Engineer: The target is a type II toxin-antitoxin system death-on-curing family toxin from Roseobacteraceae.

Target sequence: MPYSLPEDFTEVYFLGEEDVVSIHDNFALKTGGRPGMLKKDDLLSAIGRPEQAALYDENADLILIAAYYWHGISTSHGFVDGNKRTGLLAGIVFLGLNDVGFNMPENEPGEMVNGWMERGEFTLERLDAYLREHCFVMDQEQA

Starting minibinder: SLFKNMSEEERRRLKRRLYEMFTDEEKELAEEIADEIDEKIEEKGDGTVTKEDFLELFDSHGDEFEDFSELQVLAIPLFIELHAQLALQ

Modelled complex:
Amino acid sequence: MPYSLPEDFTEVYFLGEEDVVSIHDNFALKTGGRPGMLKKDDLLSAIGRPEQAALYDENADLILIAAYYWHGISTSHGFVDGNKRTGLLAGIVFLGLNDVGFNMPENEPGEMVNGWMERGEFTLERLDAYLREHCFVMDQEQA
Amino acid sequence: SLFKNMSEEERRRLKRRLYEMFTDEEKELAEEIADEIDEKIEEKGDGTVTKEDFLELFDSHGDEFEDFSELQVLAIPLFIELHAQLALQ
Repeated sequence: MPYSLPEDFTEVYFLGEEDVVSIHDNFALKTGGRPGMLKKDDLLSAIGRPEQAALYDENADLILIAAYYWHGISTSHGFVDGNKRTGLLAGIVFLGLNDVGFNMPENEPGEMVNGWMERGEFTLERLDAYLREHCFVMDQEQA
Repeated sequence: SLFKNMSEEERRRLKRRLYEMFTDEEKELAEEIADEIDEKIEEKGDGTVTKEDFLELFDSHGDEFEDFSELQVLAIPLFIELHAQLALQ
């Protein structure tokens, strides 16, 4: 229950296309990769799913929604490069906007994600479980 | 601009939330770069400080990211961009 959605969904800060493109263009490529969008419609579908999950998935909470951003963007092929980095960072930005902190791992998350993908384990369920293990509720200083 | 639908108060909140996610070492780096941005803004004033100036400051600390995870390296630049946006207002 610590990650429950508010009854008024207008209190949840969802990410839009411009937010995700900004994350990609300005941050996900800092460690390398080529700029550019490849499959815009697939990216837009991935960005729309978290908000749909909040409306229609009775199990949705802030963690599951973040997992939807991470998984959907990572697998969308929406950008030429940086889809996985963008997906994870989008999930973390969503969580932070909604007062959920994420304990940054010391290990390389790219190796972990690549391993999951090679084994068919990069799934919404795996990402949800991982985030639940590493997240914490943050205090609101101005609320 | 970055997160154009985000109010100034929401940008401050995200900046603080990102900072609270950092380890002590990451906090020190983020604060150091943020202080350098503040100094550059004072030196040049509004209208003369560019995005390239901020990128140069960030790139000058490249060696300090060597021991951080890929995620940490991405999240600190987001914090820095939010700091710069708020400082220029």

Analyst: Every structure and every change in binding here comes from a model's prediction for that variant, not from measurement.

Engineer: The first mutant makes the binder edits F3Y and V73H. What do the original residues touch, and how does it fare?

Analyst: F3, in the opening loop, rests on the target's D19, I23 and V93, while V73, in helix 4, meets the target's T31. The mutant ranks lower, so the starting design remains the baseline. No reliable binding arrangement emerges. Both edits add polarity to greasy side chains, but either could be responsible.

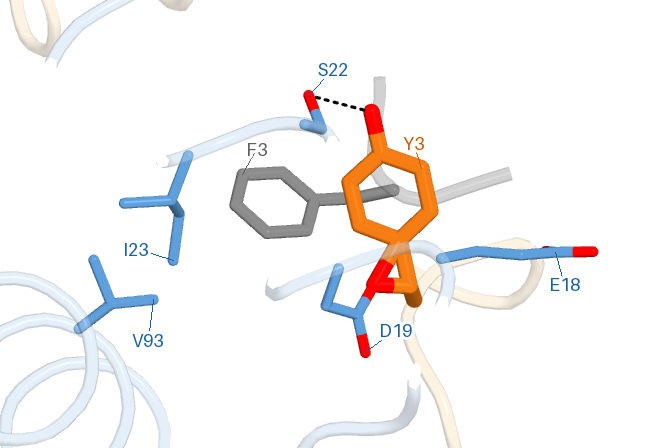
F3Y beside the target's D19, I23 and V93, with the old side chain in gray, the new one in orange and target residues in blue. Dashes in these pictures mark polar contacts in a single prediction; the text counts only contacts that most of the models share.

Engineer: What about A75F with L78N, both in helix 4?

Analyst: A75 only grazes the target's M104, and L78 lies against its F27. The pair is predicted to be damaging, and the model cannot place the binder with confidence. Asparagine may be a poor partner for that aromatic ring, or phenylalanine may be too bulky at 75.

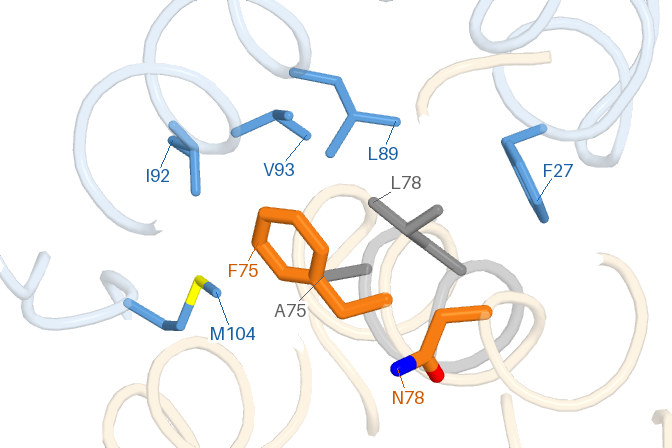
L78N and A75F laid onto the earlier design's pose, near the target's F27, L89, I92 and M104.

Engineer: Next come L57I, E70D, L74D and Q85D.

Analyst: The binder's L57 and Q85 have no lasting contact with the target. E70 forms a salt bridge with the target's R85, and L74 touches that arginine and A28. This mutant ranks below the baseline. Its position on the target is uncertain, so the contacts cannot explain the loss.

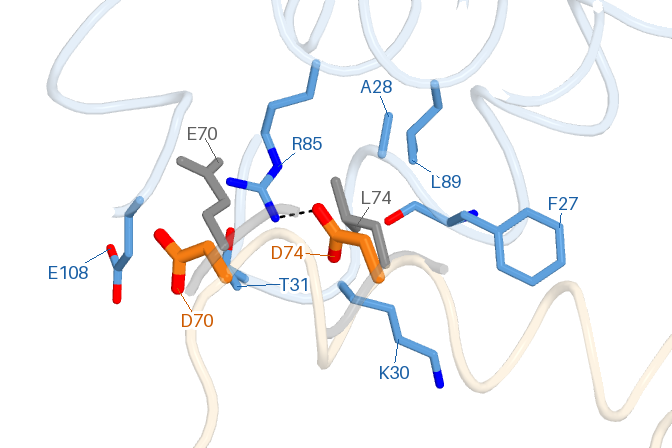
L74D and E70D with the target's A28, T31, R85 and E108.

Engineer: How do F3L, E20Y, F58R and Q72V do together?

Analyst: F3 has the contacts already described, E20 leans on the target's M138, and Q72 brushes its M104 and P105. F58 makes no steady target contact. The set is predicted to be damaging, with no dependable complex. Arginine at 58 could disturb the binder's own fold, though the other edits are suspects too.

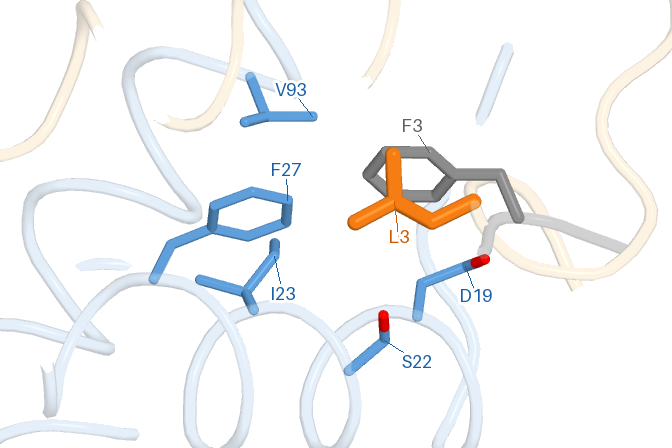
F3L near the target's D19, I23, F27 and V93.

Engineer: And R17A alone?

Analyst: R17, in helix 1, touches the target's G96 and M138, forms a salt bridge with D99 and hydrogen-bonds to the backbone of D139. The mutant ranks far higher and becomes the baseline. Alanine keeps the G96 and M138 contacts and gives up the polar ones. Meanwhile, the binder's R13 reaches the target's D99, L2 reaches N26 and L74 reaches L89. A small side chain probably lets the helix settle better against the glycine, which seems to outweigh the salt bridge.

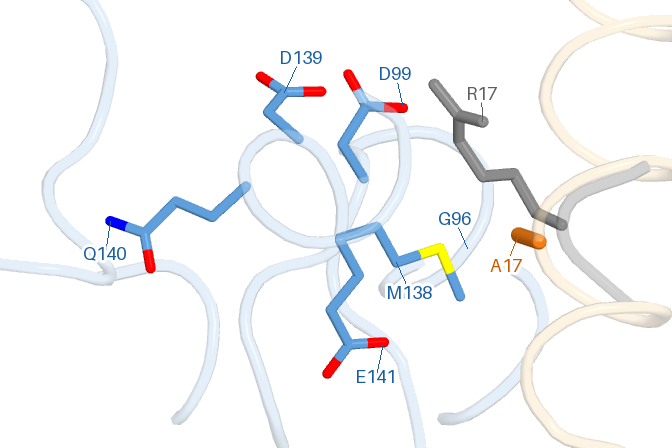
R17A beside the target's G96, D99, M138 and D139.

Engineer: On that baseline, what happens with E10W, L14K and L74M?

Analyst: E10 sits against the target's Y13, L14 covers its V93, G96 and L97, and L74 meets its A28 and L89. The combination is predicted to be severely damaging, and the binder finds no convincing placement. Lysine would bring a charge onto a nonpolar patch, a plausible cause that this mutant does not isolate.

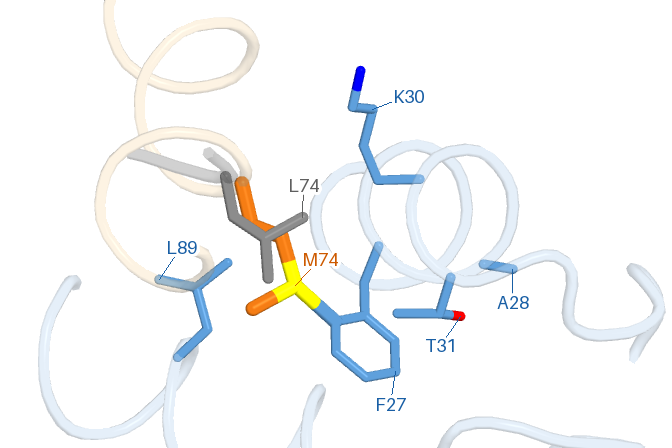
L74M among the target's F27, A28, T31 and L89.

Engineer: The next mutant combines L2R, F3Y and L14A.

Analyst: L2 lies on the target's N26 and F27, F3 on its D19 and I23, and L14 on the patch around its V93. This one ranks far lower, again without a trustworthy arrangement. Each edit shrinks a hydrophobic side chain or makes it more polar, so the cost may be shared.

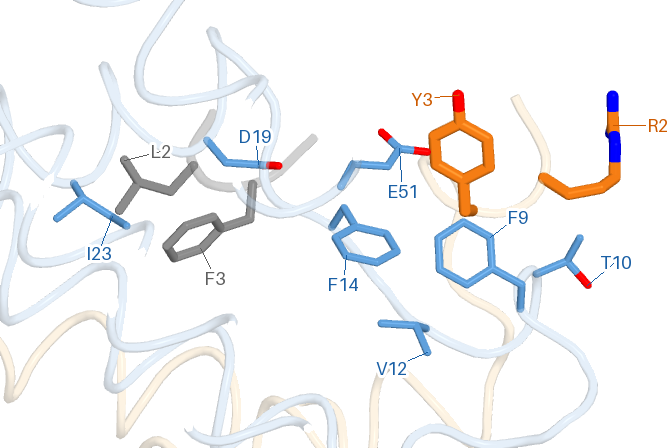
F3Y and L2R laid onto the earlier design's pose, with the target's F9, V12, F14, D19 and I23.

Engineer: What do L2I and L78M do?

Analyst: Both leucines touch the target's F27, and L2 also meets its N26. The pair is predicted to be advantageous and is carried forward. I2 keeps the same partners, while M78 holds F27 and extends to the target's V93. The binder's R13 loses contact with D99, and its L14 with G96. Flexible methionine may fill the space between two hydrophobic residues better, although I2 could also contribute.

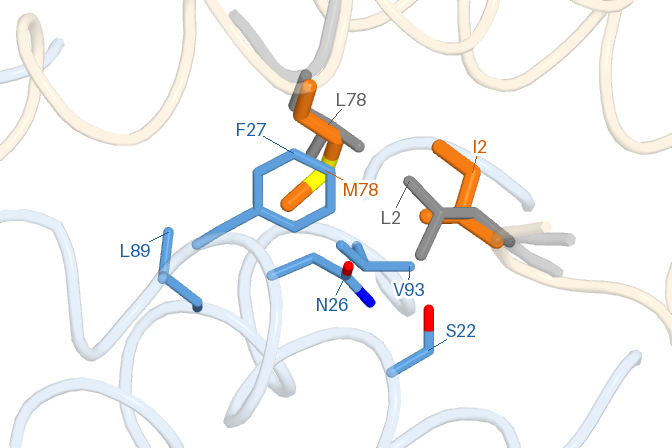
L2I and L78M near the target's N26, F27 and V93.

Engineer: How about L74H by itself?

Analyst: L74 now contacts the target's A28, T31, R85 and L89. Histidine is predicted to be tolerated, ranking about level with the baseline, which keeps leucine. H74 sits against the target's F27, A28, T31 and L89, and hydrogen-bonds to T31 and the F27 backbone. The site appears to accept a polar group that finds partners, but extra hydrogen bonds need not bring a gain.

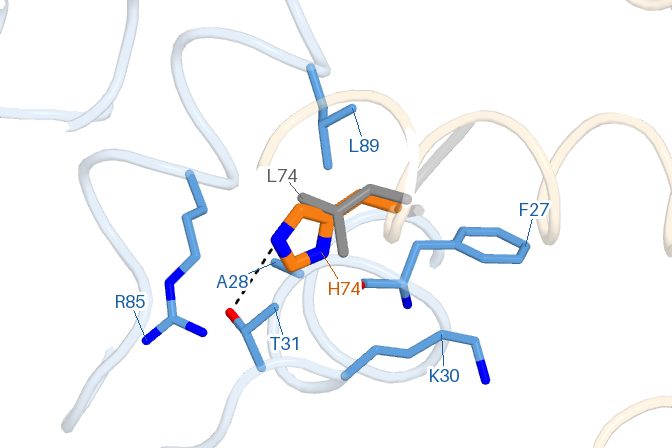
L74H among the target's F27, A28, T31, R85 and L89.

Engineer: Then there are L14E, E20F and F58S.

Analyst: L14 rests on the target's V93 and L97, E20 on its M138, and F58 has no regular partner there. The mutant falls far down the ranking, and the model settles on no reliable complex. Every replacement of L14 so far accompanies a large loss, suggesting a need for hydrophobic bulk. Serine at 58 might also weaken the binder's fold.

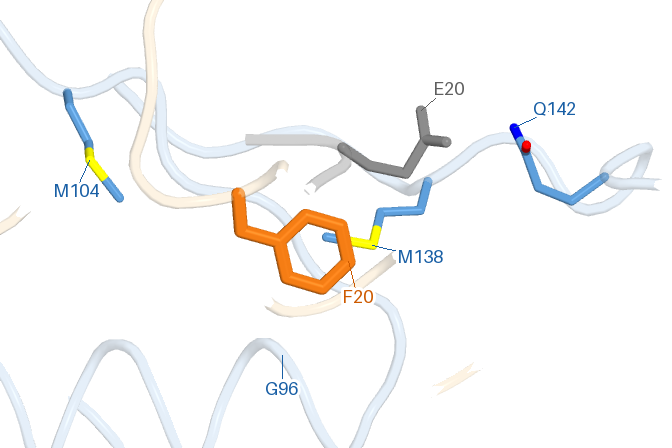
E20F laid onto the earlier design's pose, near the target's G96, M104 and M138.

Engineer: What comes of N5A, R11K and F54L?

Analyst: N5, in the opening loop, hydrogen-bonds to the target's E18. Neither R11 nor F54 touches the target consistently. This mutant ranks higher, and all its edits enter the baseline. A5 and its neighbor K4 now bond to E18 through their backbone. The binder's F22 reaches the target's M104 and S69 bonds to the P105 backbone, while P77 leaves F27. Alanine may help the loop present its backbone to the glutamate, but K11 and L54 could act indirectly.

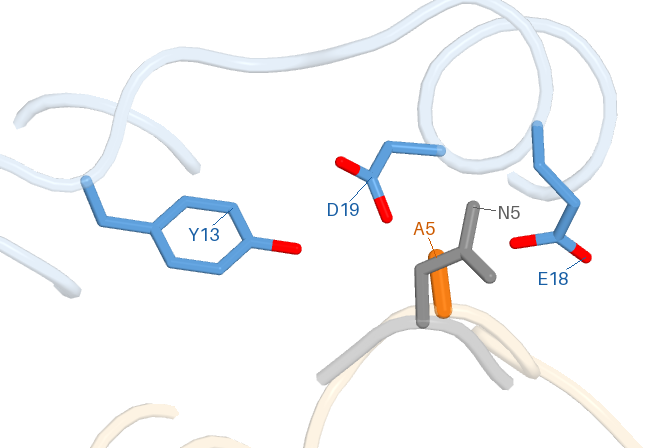
N5A beside the target's Y13, E18 and D19.

Engineer: And E70R with L74I?

Analyst: E70 hydrogen-bonds to the target's T31 and, through the backbone, to E108, despite lying near that like charge. L74 touches the target's T31, R85 and L89. The prediction is that the pair is heavily damaging. R70 keeps the T31 bond but brings its positive charge close to R85, while I74 meets F27, R85 and L89. The loop's backbone bonds to E18 disappear too. Repulsion from R85 is a likely factor, though branched isoleucine may also suit the helix less well.

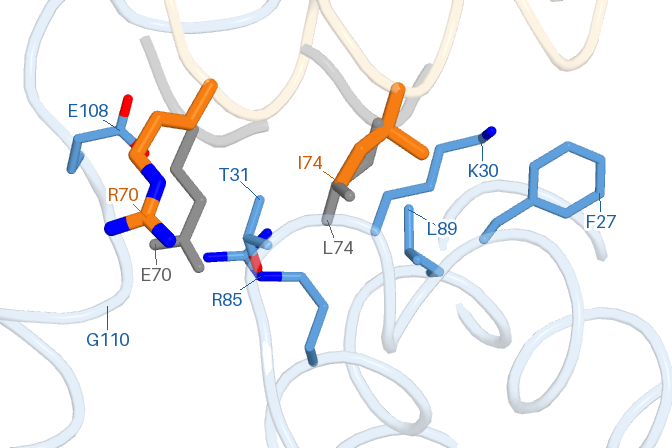
E70R and L74I with the target's F27, T31, R85, L89 and E108.

Engineer: Now take E20Q, L71S, A75L and P77K.

Analyst: E20 touches the target's M138, and L71 nestles among its L88, I92, F102 and M104. A75 meets its M104, and P77 its K30. The set is predicted to be advantageous and forms the new baseline. L75 contacts the target's L89, I92 and M104, while S71 retains M104 and hydrogen-bonds to E108. Q20 stays on M138, K77 just skims F27, and the binder's M21 and F22 let go of M104. Hydrophobic bulk seems to move one helical turn along, freeing 71 for a polar bond. Removing a helix proline may help as well, so no single edit earns the credit.

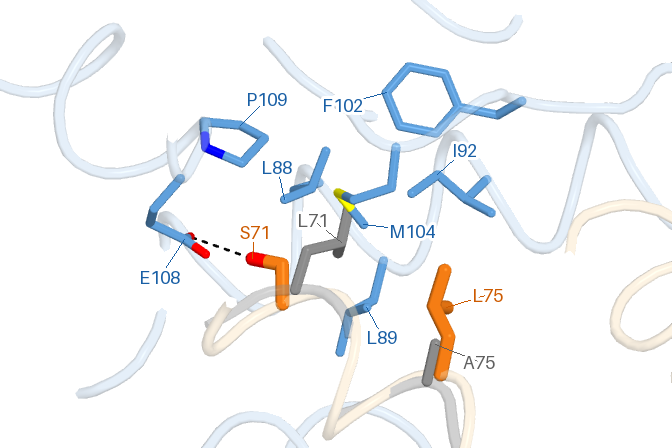
L71S and A75L among the target's L88, L89, I92, F102, M104 and E108.

Engineer: What does E81S do on its own?

Analyst: E81, in helix 4, lies against the target's F27. The edit is predicted to be tolerated, with no real change in rank, and is not kept. Serine still touches that ring, so the contact apparently needs neither glutamate's charge nor its length.

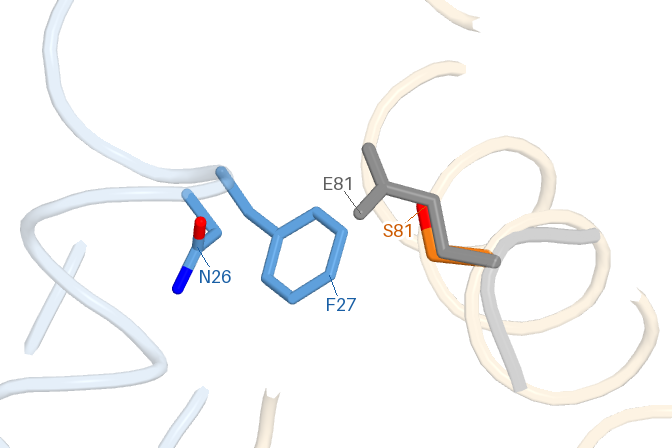
E81S next to the target's N26 and F27.

Engineer: How do F3Y, R13E and E70Q fare?

Analyst: F3 now contacts the target's D19, S22, I23 and F27. R13 lies on its Y13 and L97 and forms a salt bridge with D99, while E70 pairs with its K30 and R85. The mutant ranks much lower, and its binding arrangement is unresolved. E13 would face a like charge and Q70 cannot form salt bridges. F3Y recurs in losing mutants, but always with other edits.

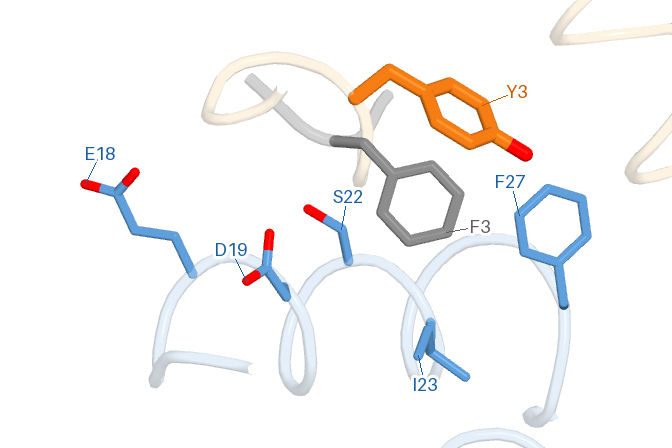
F3Y near the target's D19, S22, I23 and F27.

Engineer: What about E10F and A17H?

Analyst: E10 touches the target's Y13, and A17 its G96 and M138. Together the edits are predicted to be strongly damaging. F10 stays on Y13, and H17 adds hydrogen bonds to D99 and the G96 backbone. However, the binder's F3 loses its hold on the target's S22 and I23. As with arginine, a larger residue at 17 may shift the binder despite bonding well locally, though F10 could share the blame.

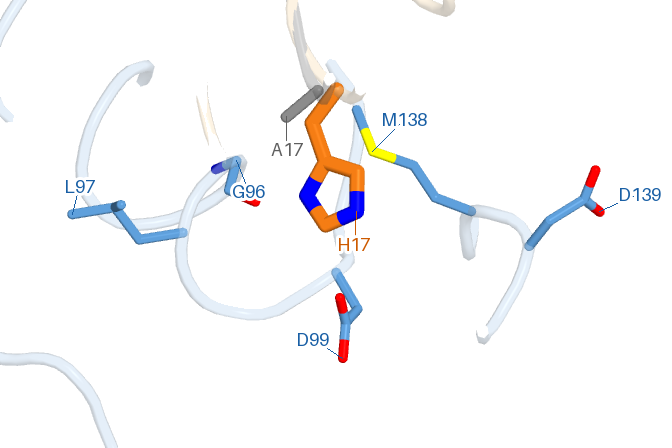
A17H beside the target's G96, D99 and M138.

Engineer: And Q72E with L74D?

Analyst: Q72 rests on the target's M104, and L74 on its F27 and L89. The mutant ranks about the same, so the baseline stands. Both new residues keep those contacts, and D74 adds a salt bridge with the target's R85, perhaps offsetting the loss of a greasy side chain. Aspartate is therefore tolerated here, although it was part of a losing mutant on the starting design.

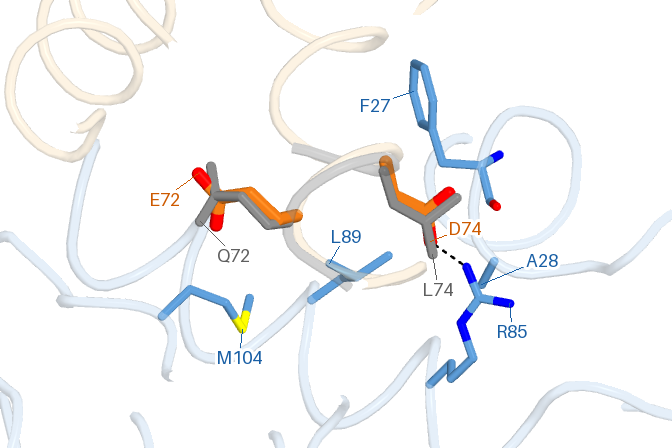
L74D and Q72E with the target's F27, R85, L89 and M104.

Engineer: Which design is best overall?

Analyst: The current baseline, which ranks far above the start and has a confidently predicted interface. It carries L2I, N5A, R11K, R17A, E20Q, F54L, L71S, A75L, P77K and L78M.

Final sequence: SIFKAMSEEEKRRLKRALYQMFTDEEKELAEEIADEIDEKIEEKGDGTVTKEDLLELFDSHGDEFEDFSESQVLLIKMFIELHAQLALQ

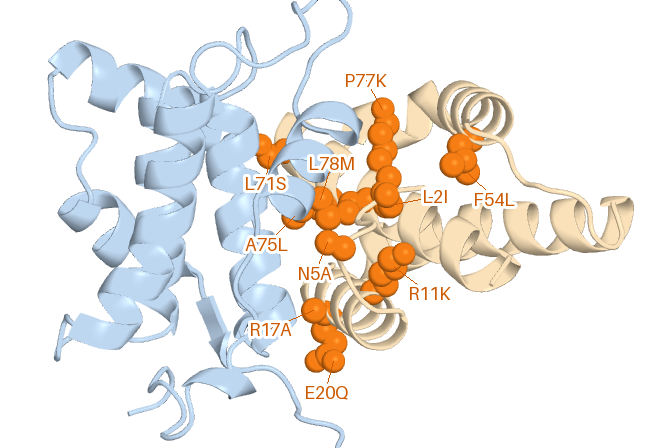
The whole final complex, with the target in pale blue, the binder in pale orange and side chains that differ from the start as orange spheres.

Engineer: So what does this target want from a binder?

Analyst: The predictions favor a small residue at binder position 17, facing the target's G96 and M138. That is the only gain traced to a single edit. Around it, they favor hydrophobic coverage: I2 and F3 at the target's F27, L14 on V93, M21 on I92 and F102, L75 on L89, I92 and M104, and M78 between F27 and V93.

Polar contacts complete the modelled interface. The binder's backbone at 4 and 5 bonds to the target's E18, R13 pairs with D99, acidic E70 with K30 and R85, and small, polar S71 bonds to E108. Position 81 accepts serine, and 74 accepts polar residues that find partners.

The predictions argue against bulk at 17, a positive charge at 70, and replacing F3 or L14, though most of that evidence comes from combined edits. They also give little reason to add hydrogen bonds or salt bridges at the expense of fit.